# Mutations in a minibinder against a Tremella mesenterica Copia-like protein

The target is the retrotransposon Copia-like N-terminal domain-containing protein from Tremella mesenterica.

Target sequence: MSDSSDTEVKVKIVKLRGSKNYAQWEAHIATTLMGKGLLPYINAELPSTDLKDKENIQEGLKFAKAYSIIFQSLSETISSTLPSSVKDWKSPNPKSLWEEIEKQYSAAVGARQAALFQEIPKNQF

Starting binder: SLAALKKYIDDNFGGSYSAALDHLFDNSEKELLDILDRYEAVEKAGNSADNRKKKAALAREFAQAYDRMNDMQGRIIQLAAMDD

Backbone model:
């Protein structure tokens, strides 16, 4: 019964609108990925692909599934702010996409990065 | 066309782009694994010139199926983005 609620008619996924709803969006998408067994793929490096290996094909499809769940939650306005390197559907990288969204829209990551730059040691200049 | 695809998703998945993508990936996985099974069967039959030609044709079929999956994925994502 709970499995059918993920496919309920006309239910729209939470859309990323900007930094204001990032935390709500992040929780929703992470929960969705977890329910599908795909959450690990936002932290996983892309495997090398080998057309002769079923495990590589199936693993690559899990990366693509995670990527598509994240990307479908982005409007054209939001996706237009992302670099083309994370928008390559032939090489779907959910980790890179997730990290770039976090970088641009997470207030906590932005604040953390600003604080680090203010305390950067002199040996980095 | 994207209008025809949107109607298809509305009619068959209740407008859920997530469900449409799940269906796409499930069907594409079945197709890709079937092509790989046929490729492995030819590989087990030996490395004759004829069998190398058969494997090349199956590799092309695989690439075409993968490209169709990626194209449809892109179209569904585009619709989802437009349906703000």
């Amino acid at each position: 019964m709970s499995d059918s609620s993920d496919t309920e008619v006309k239910v729209k996924i939470v859309k990323l609108r900007g930094s204001k709803n990032y935390a709500q969006w992040e929780a929703h998408i992470a929960t969705t990925l977890m329910g599908k067994g795909l959450l690990p793929y936002i932290n996983a490096e892309l495997p090398s692909t080998d057309l002769k290996d079923k495990e590589n094909i199936q693993e690559g499809l899990k990366f693509a599934k995670a990527y598509s769940i994240i990307f479908q939650s982005l409007s054209e306005t939001i996706s237009s702010t992302l670099p083309s390197s994370v928008k390559d559907w032939k090489s779907p990288n959910p980790k890179s996409l997730w990290e770039e969204i976090e970088k641009q829209y997470s207030a906590a990551v932005g604040a953390r990065q600003a604080a680090l730059f203010q305390e950067i040691p002199k040996n980095q200049f | 066309s994207l209008a025809a695809l949107k109607k298809y998703i509305d009619d068959n998945f209740g407008g859920s782009y997530s469900a449409a993508l799940d269906h796409l990936f499930d069907n594409s996985e079945k197709e890709l694994l079937d092509i790989l099974d046929r490729y492995e069967a030819v590989e087990k039959a030996g490395n004759s010139a004829d069998n190398r030609k058969k494997k090349a044709a199956l590799a092309r079929e695989f690439a075409q199926a993968y490209d169709r999956m990626n194209d449809m994925q892109g179209r569904i994502i585009q619709l989802a983005a437009m349906d703000d």

All structures here are computed, and every statement about binding is a prediction drawn from the modeled interface rather than a measurement.

## L32W

The starting design is the current lead, and its L32, on helix 2, only grazes the target's I57 and L61. With tryptophan there, the variant is predicted to bind far worse. The model cannot place it reliably on the target, so there are no new contacts to read, but the indole may simply be too large.

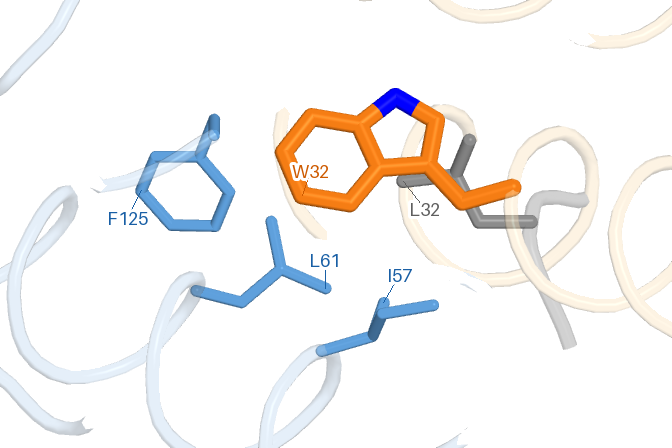
L32W is shown with the old side chain in gray, the new one in orange, and target residues I57, L61 and F125 in blue. Only one of the repeated predictions is pictured each time, with dashes for its possible hydrogen bonds; only those that persist from model to model count as bonds in the text.

## M69R

Arginine replaces the binder's M69, which reaches from helix 3 to the target's L61. The result is a large predicted loss, and the binding mode becomes uncertain. A plausible reason is the cost of burying a charge against leucine, which offers nothing to replace the lost water.

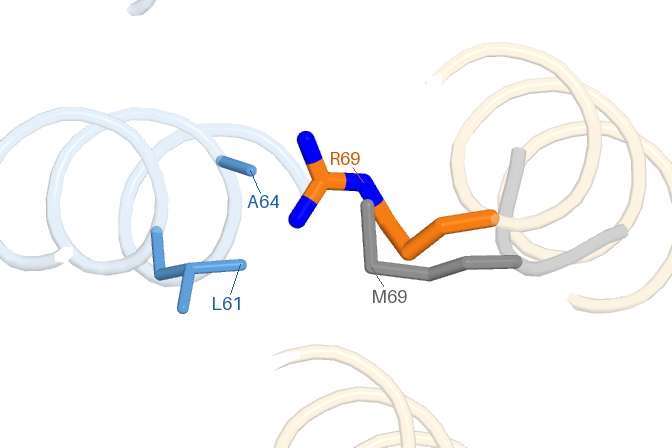
M69R is shown beside target residues L61 and A64.

## E29I

The binder's E29, on helix 2, hydrogen bonds to the target's Q58 and lies against its L61. The isoleucine variant ranks worse. No dependable complex emerges, though isoleucine's side chain cannot make that hydrogen bond, which may account for the loss.

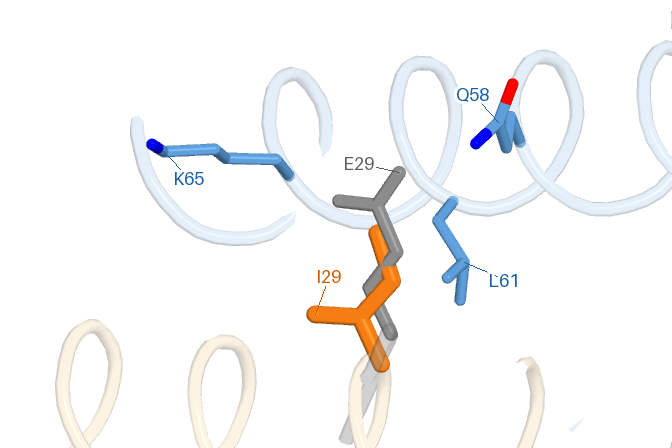
E29I appears with target residues Q58, L61 and K65.

## M82G

Near the end of binder helix 3, M82 just brushes the target's E76. Cutting it back to glycine leaves predicted binding about the same. The faint contact persists, while the binder's Q73 gains a hydrogen bond to the backbone of target A64 and the binder's A81 loses its packing against E76. The methionine side chain appears dispensable, but the mutation is not carried forward.

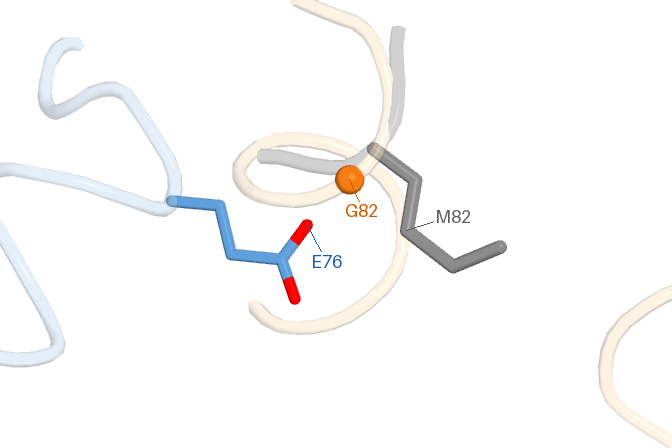
M82G is drawn next to target residue E76.

## A80Q

A80, on binder helix 3, makes a backbone hydrogen bond to the target's K15 and rests against its Q72. Glutamine here ranks about level with the current lead, which stays. Q80 packs against Q72 and hydrogen bonds to it, but the K15 bond goes. Binder residues S18, L21 and D22 also lose interactions, while its L36 and Y39 pick up target L51. The gains and losses probably cancel.

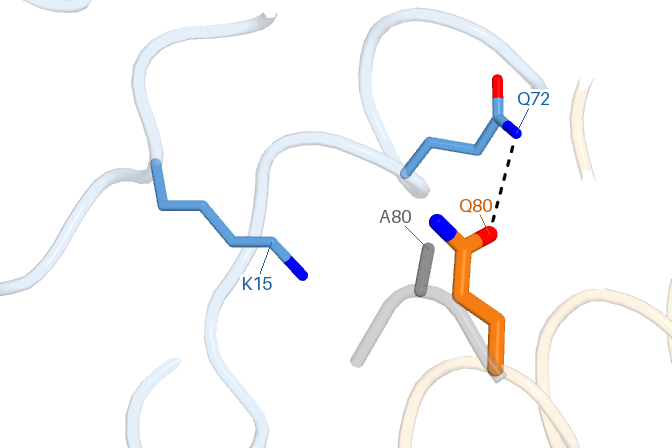
A80Q is shown with target residues K15 and Q72.

## A81V

Valine replaces the binder's A81, which sits against the target's S75 and E76 near the end of helix 3. This variant is predicted to bind far better and becomes the current lead. V81 keeps the E76 contact and trades S75 for the target's F71. Its two extra methyl groups likely reach an aromatic surface that alanine is too short to cover, burying nonpolar area with little added bulk.

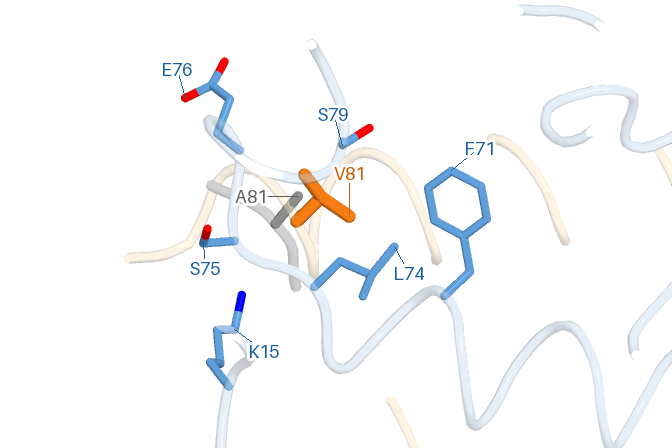
A81V is seen among target residues K15, F71, L74, S75, E76 and S79.

## I77V

In the current lead, I77 on helix 3 contacts the target's S68, F71 and W89. Shortening it to valine makes little difference to predicted affinity, and isoleucine stays. V77 holds S68 and F71 but lets go of W89, suggesting that this particular contact contributes little.

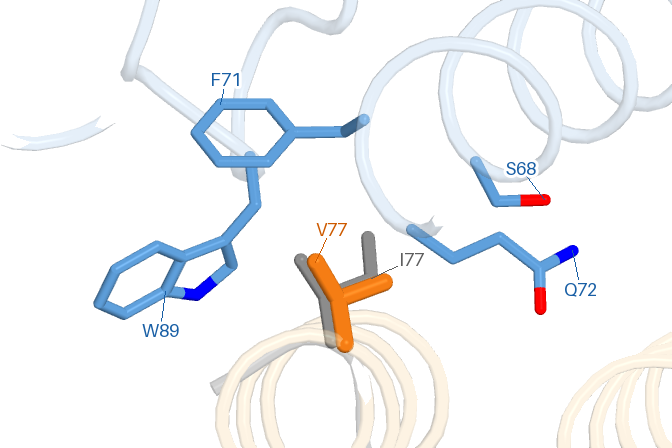
I77V appears with target residues S68, F71, Q72 and W89.

## F25D

The ring of F25, on binder helix 2, lies across A64, K65 and S68 of a target helix. Aspartate in its place is expected to reduce affinity. D25 only skims K65, and the binder's L21 slips off S68. A new salt bridge from binder D22 to K65 apparently cannot make up for the lost packing.

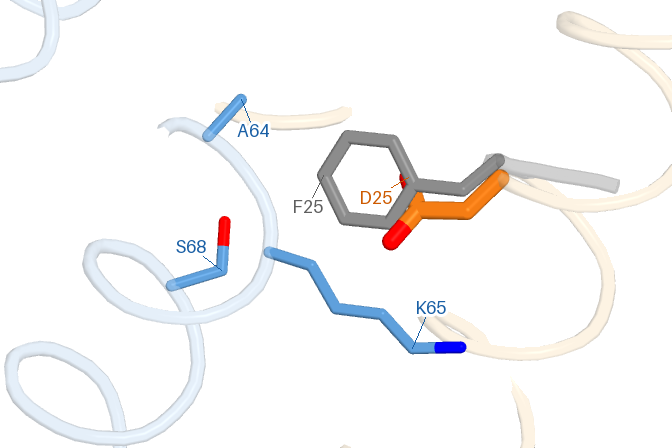
F25D is drawn against target residues A64, K65 and S68.

## F25N

Asparagine now replaces the same binder ring over the target's A64, K65 and S68. This too is a poorer predicted binder, with only glancing contacts to K65 and S68. Since the neutral amide and the acid both lose ground, the likely problem is the missing broad, nonpolar face rather than charge alone.

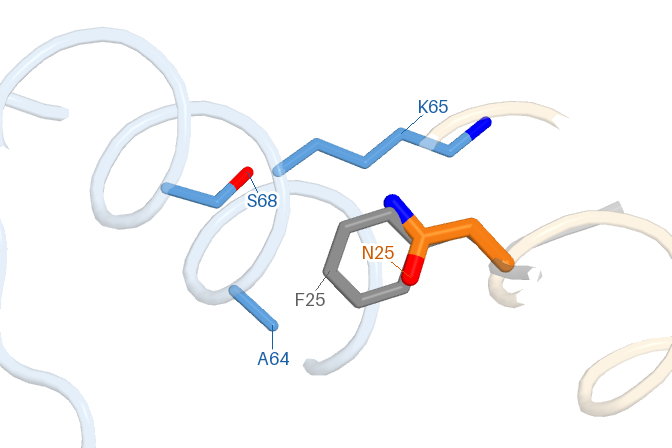
F25N is drawn against target residues A64, K65 and S68.

## E29R

Arginine reverses the charge of binder E29, which hydrogen bonds to target Q58 and touches target L61. The variant ranks far worse. R29 still lies against L61, but the Q58 bond is gone, and a new contact between binder Y39 and target K52 does not compensate. Taken with E29I, this suggests that the glutamate's polar interaction matters. Nearby target lysines may also disfavor a positive charge.

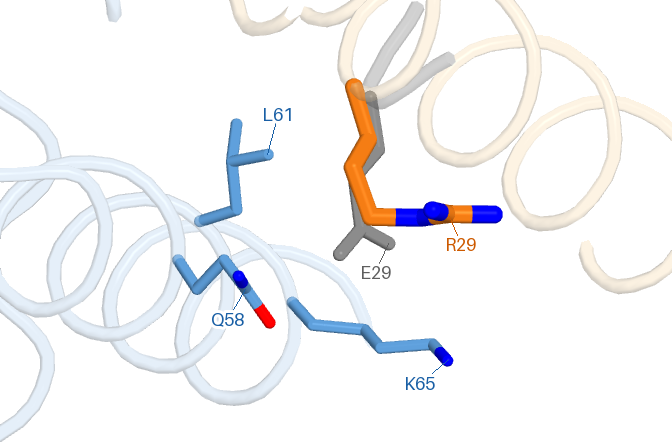
E29R is shown with target residues Q58, L61 and K65.

## Q73H

Q73, on helix 3 of the current lead, makes only light contact with the target's A64, S68 and W89. Histidine brings no clear predicted gain or loss and is not kept. H73 hydrogen bonds to S68 and packs against both S68 and W89. Elsewhere, binder I77 gains target Q72 and binder L21 loses S68, a loss that may offset the closer fit.

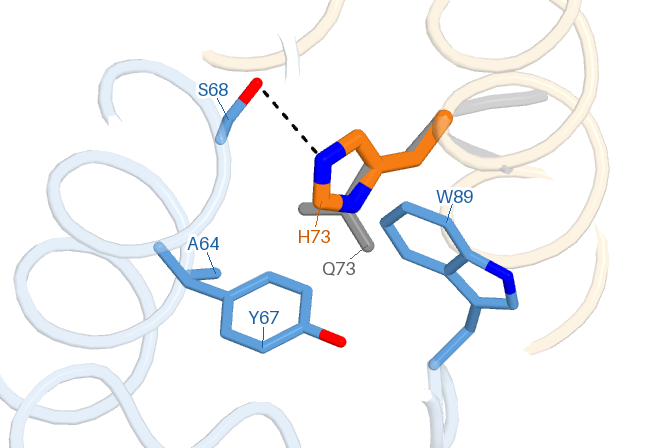
Q73H is seen among target residues A64, Y67, S68 and W89.

## L36Q

Glutamine replaces L36 on binder helix 2, which meets the target's K52, D53, K54 and I57 where a loop runs into a helix. The mutation is expected to enhance affinity, and it joins A81V in the current lead. Q36 keeps K54 and I57 and exchanges K52 and D53 for target L51. The binder's Y39 now settles against L51 and K52, and its F62 reaches target T49, although its S18 loses a backbone hydrogen bond to target Q72. A flexible, polar side chain may suit this charged edge and let the neighboring aromatics seat on the loop.

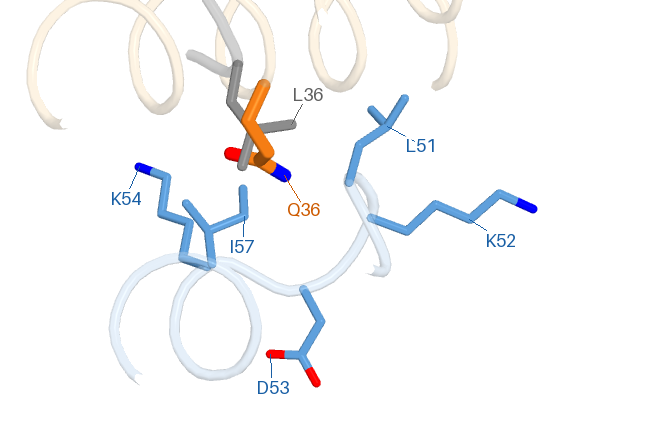
L36Q appears with target residues L51, K52, D53, K54 and I57.

## L33W

L33, on binder helix 2, nestles among the target's K54, I57 and Q58. Enlarging it to tryptophan gives a much poorer predicted binder. W33 touches the same residues, but binder E29 loses its hydrogen bond to Q58, while binder N70 gains one to the backbone of target K90. The indole probably crowds the pairing of E29 with Q58, in keeping with the results at position 29.

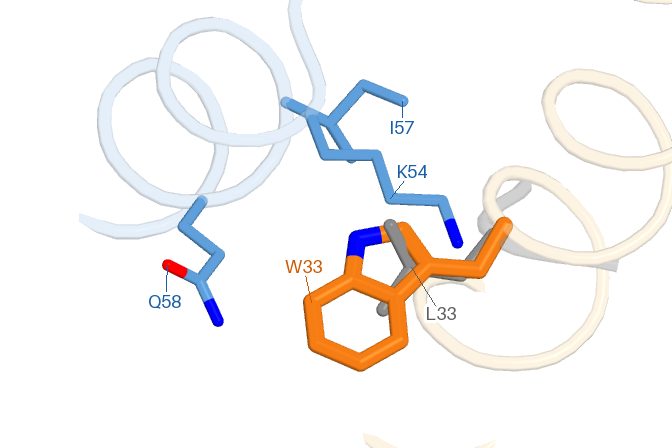
L33W is shown beside target residues K54, I57 and Q58.

## L21I

Isoleucine replaces L21, which leans from binder helix 2 onto the target's S68. The variant is predicted to bind worse. I21 still touches S68, and the contact that disappears, between binder F62 and target T49, is distant, so the contacts offer no clear explanation. Branching close to the backbone may fit this helix less well.

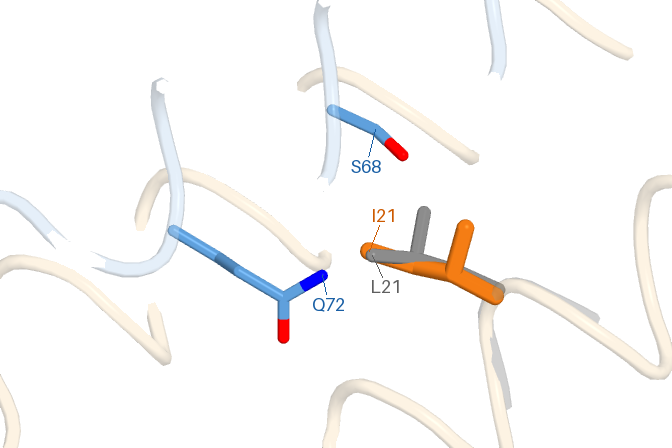
L21I is drawn with target residues S68 and Q72.

## F62L

F62, on binder helix 3, covers the target's T49, L51 and I57. With leucine the variant ranks about the same, so phenylalanine remains. L62 contacts target L51 and K52, binder Q36 hydrogen bonds to the K52 backbone, and binder Y66 shifts from T49 to L51. Although the binder's Y39 and N70 lose interactions, this region seems able to repack around a smaller hydrophobic residue.

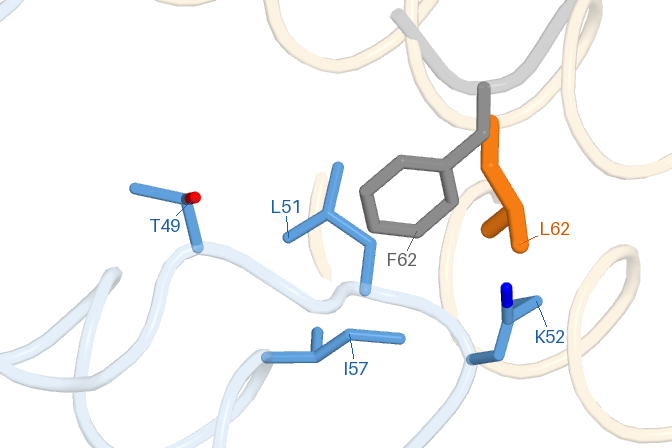
F62L appears with target residues T49, L51, K52 and I57.

## V81H

Histidine takes the place of binder V81, which lies against the target's F71 and E76. The predicted loss is large. H81 stays on F71 and hydrogen bonds to its backbone, but gives up E76. Binder I77 also loses target Y67, and binder A80 loses target Q72. Across alanine, valine and histidine, the site seems to favor a compact hydrophobic group, with the larger, polar ring disturbing its neighbors.

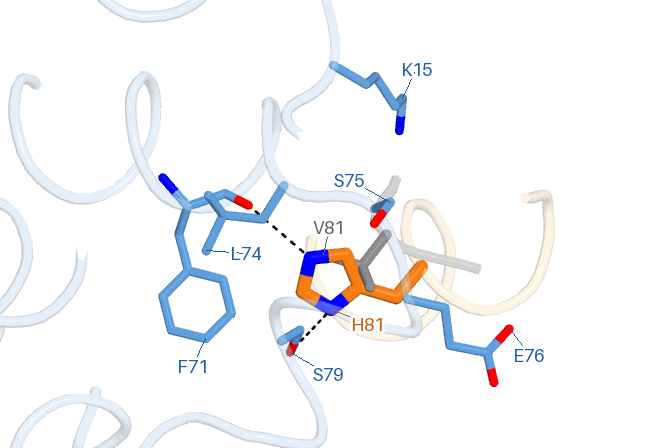
V81H is seen among target residues K15, F71, L74, S75, E76 and S79.

## N70W

N70, on binder helix 3, sits against W89 and K90 in a target loop and hydrogen bonds to the W89 backbone. Tryptophan here is expected to reduce affinity. W70 spreads farther, adding target A64 and P92, but forfeits the hydrogen bond. The binder's Q73 bonds to that backbone instead and leaves target S68. The small amide's fit may be worth more than the added surface.

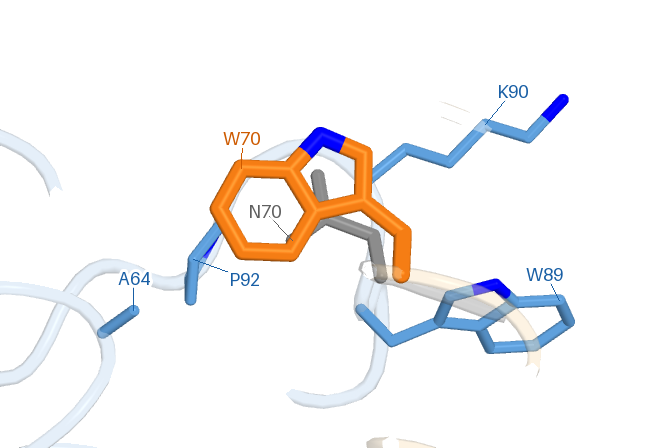
N70W is shown with target residues A64, W89, K90 and P92.

## Y39G

Glycine replaces Y39 on binder helix 2, removing a ring that rests on the target's L51 and K52. The variant ranks worse. G39 makes no lasting contact with the target, and the binder's F62 and Y66 both come away from target T49. The tyrosine likely helps hold this aromatic group against the loop, and glycine may also loosen the helix.

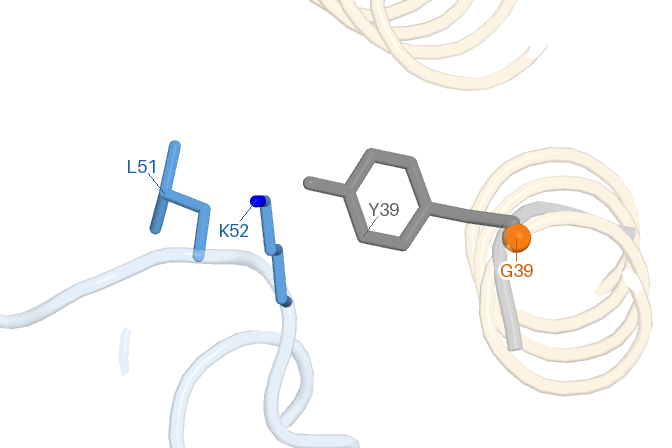
Y39G is drawn beside target residues L51 and K52.

## The final design: L36Q and A81V

The best design carries L36Q and A81V. It is predicted to bind far better than the start, and its interface is modeled with confidence.

Final binder: SLAALKKYIDDNFGGSYSAALDHLFDNSEKELLDIQDRYEAVEKAGNSADNRKKKAALAREFAQAYDRMNDMQGRIIQLAVMDD

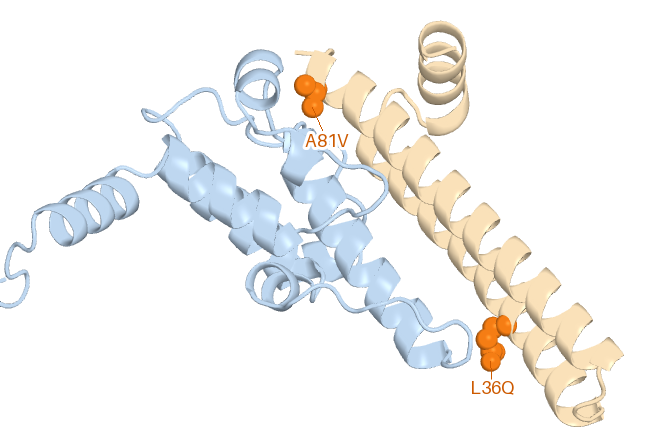
The final complex shows the target in pale blue and the binder in pale orange, with the changed side chains Q36 and V81 as orange spheres.

## What this target wants from a binder

The predictions favor two binder helices with closely fitted nonpolar side chains and a few specific polar ones. On helix 2, they prefer leucine at 21, a broad ring at 25 over target A64, K65 and S68, and glutamate at 29 to pair with target Q58. Leucines at 32 and 33 suit the surface around target I57. The target loop from T49 to K52 is best met by glutamine at 36, tyrosine at 39 and a hydrophobic residue at 62.

Farther along binder helix 3, the models favor methionine at 69 against target L61 and asparagine at 70 for the backbone of target W89. Target F71 is well covered by isoleucine or valine at 77 and, above all, valine at 81. Binder positions 73, 80 and 82 tolerate the mutations tried. The binder's D37, D71 and D84 form modeled salt bridges with target K54, K90 and R17, respectively, though no variant tests them.

The predictions argue against tryptophan at binder positions 32, 33 and 70, arginine at 29 and 69, isoleucine at 21 and 29, small polar residues at 25, glycine at 39 and histidine at 81. An added contact is not enough to improve predicted binding when it costs the packing or hydrogen bonds around it.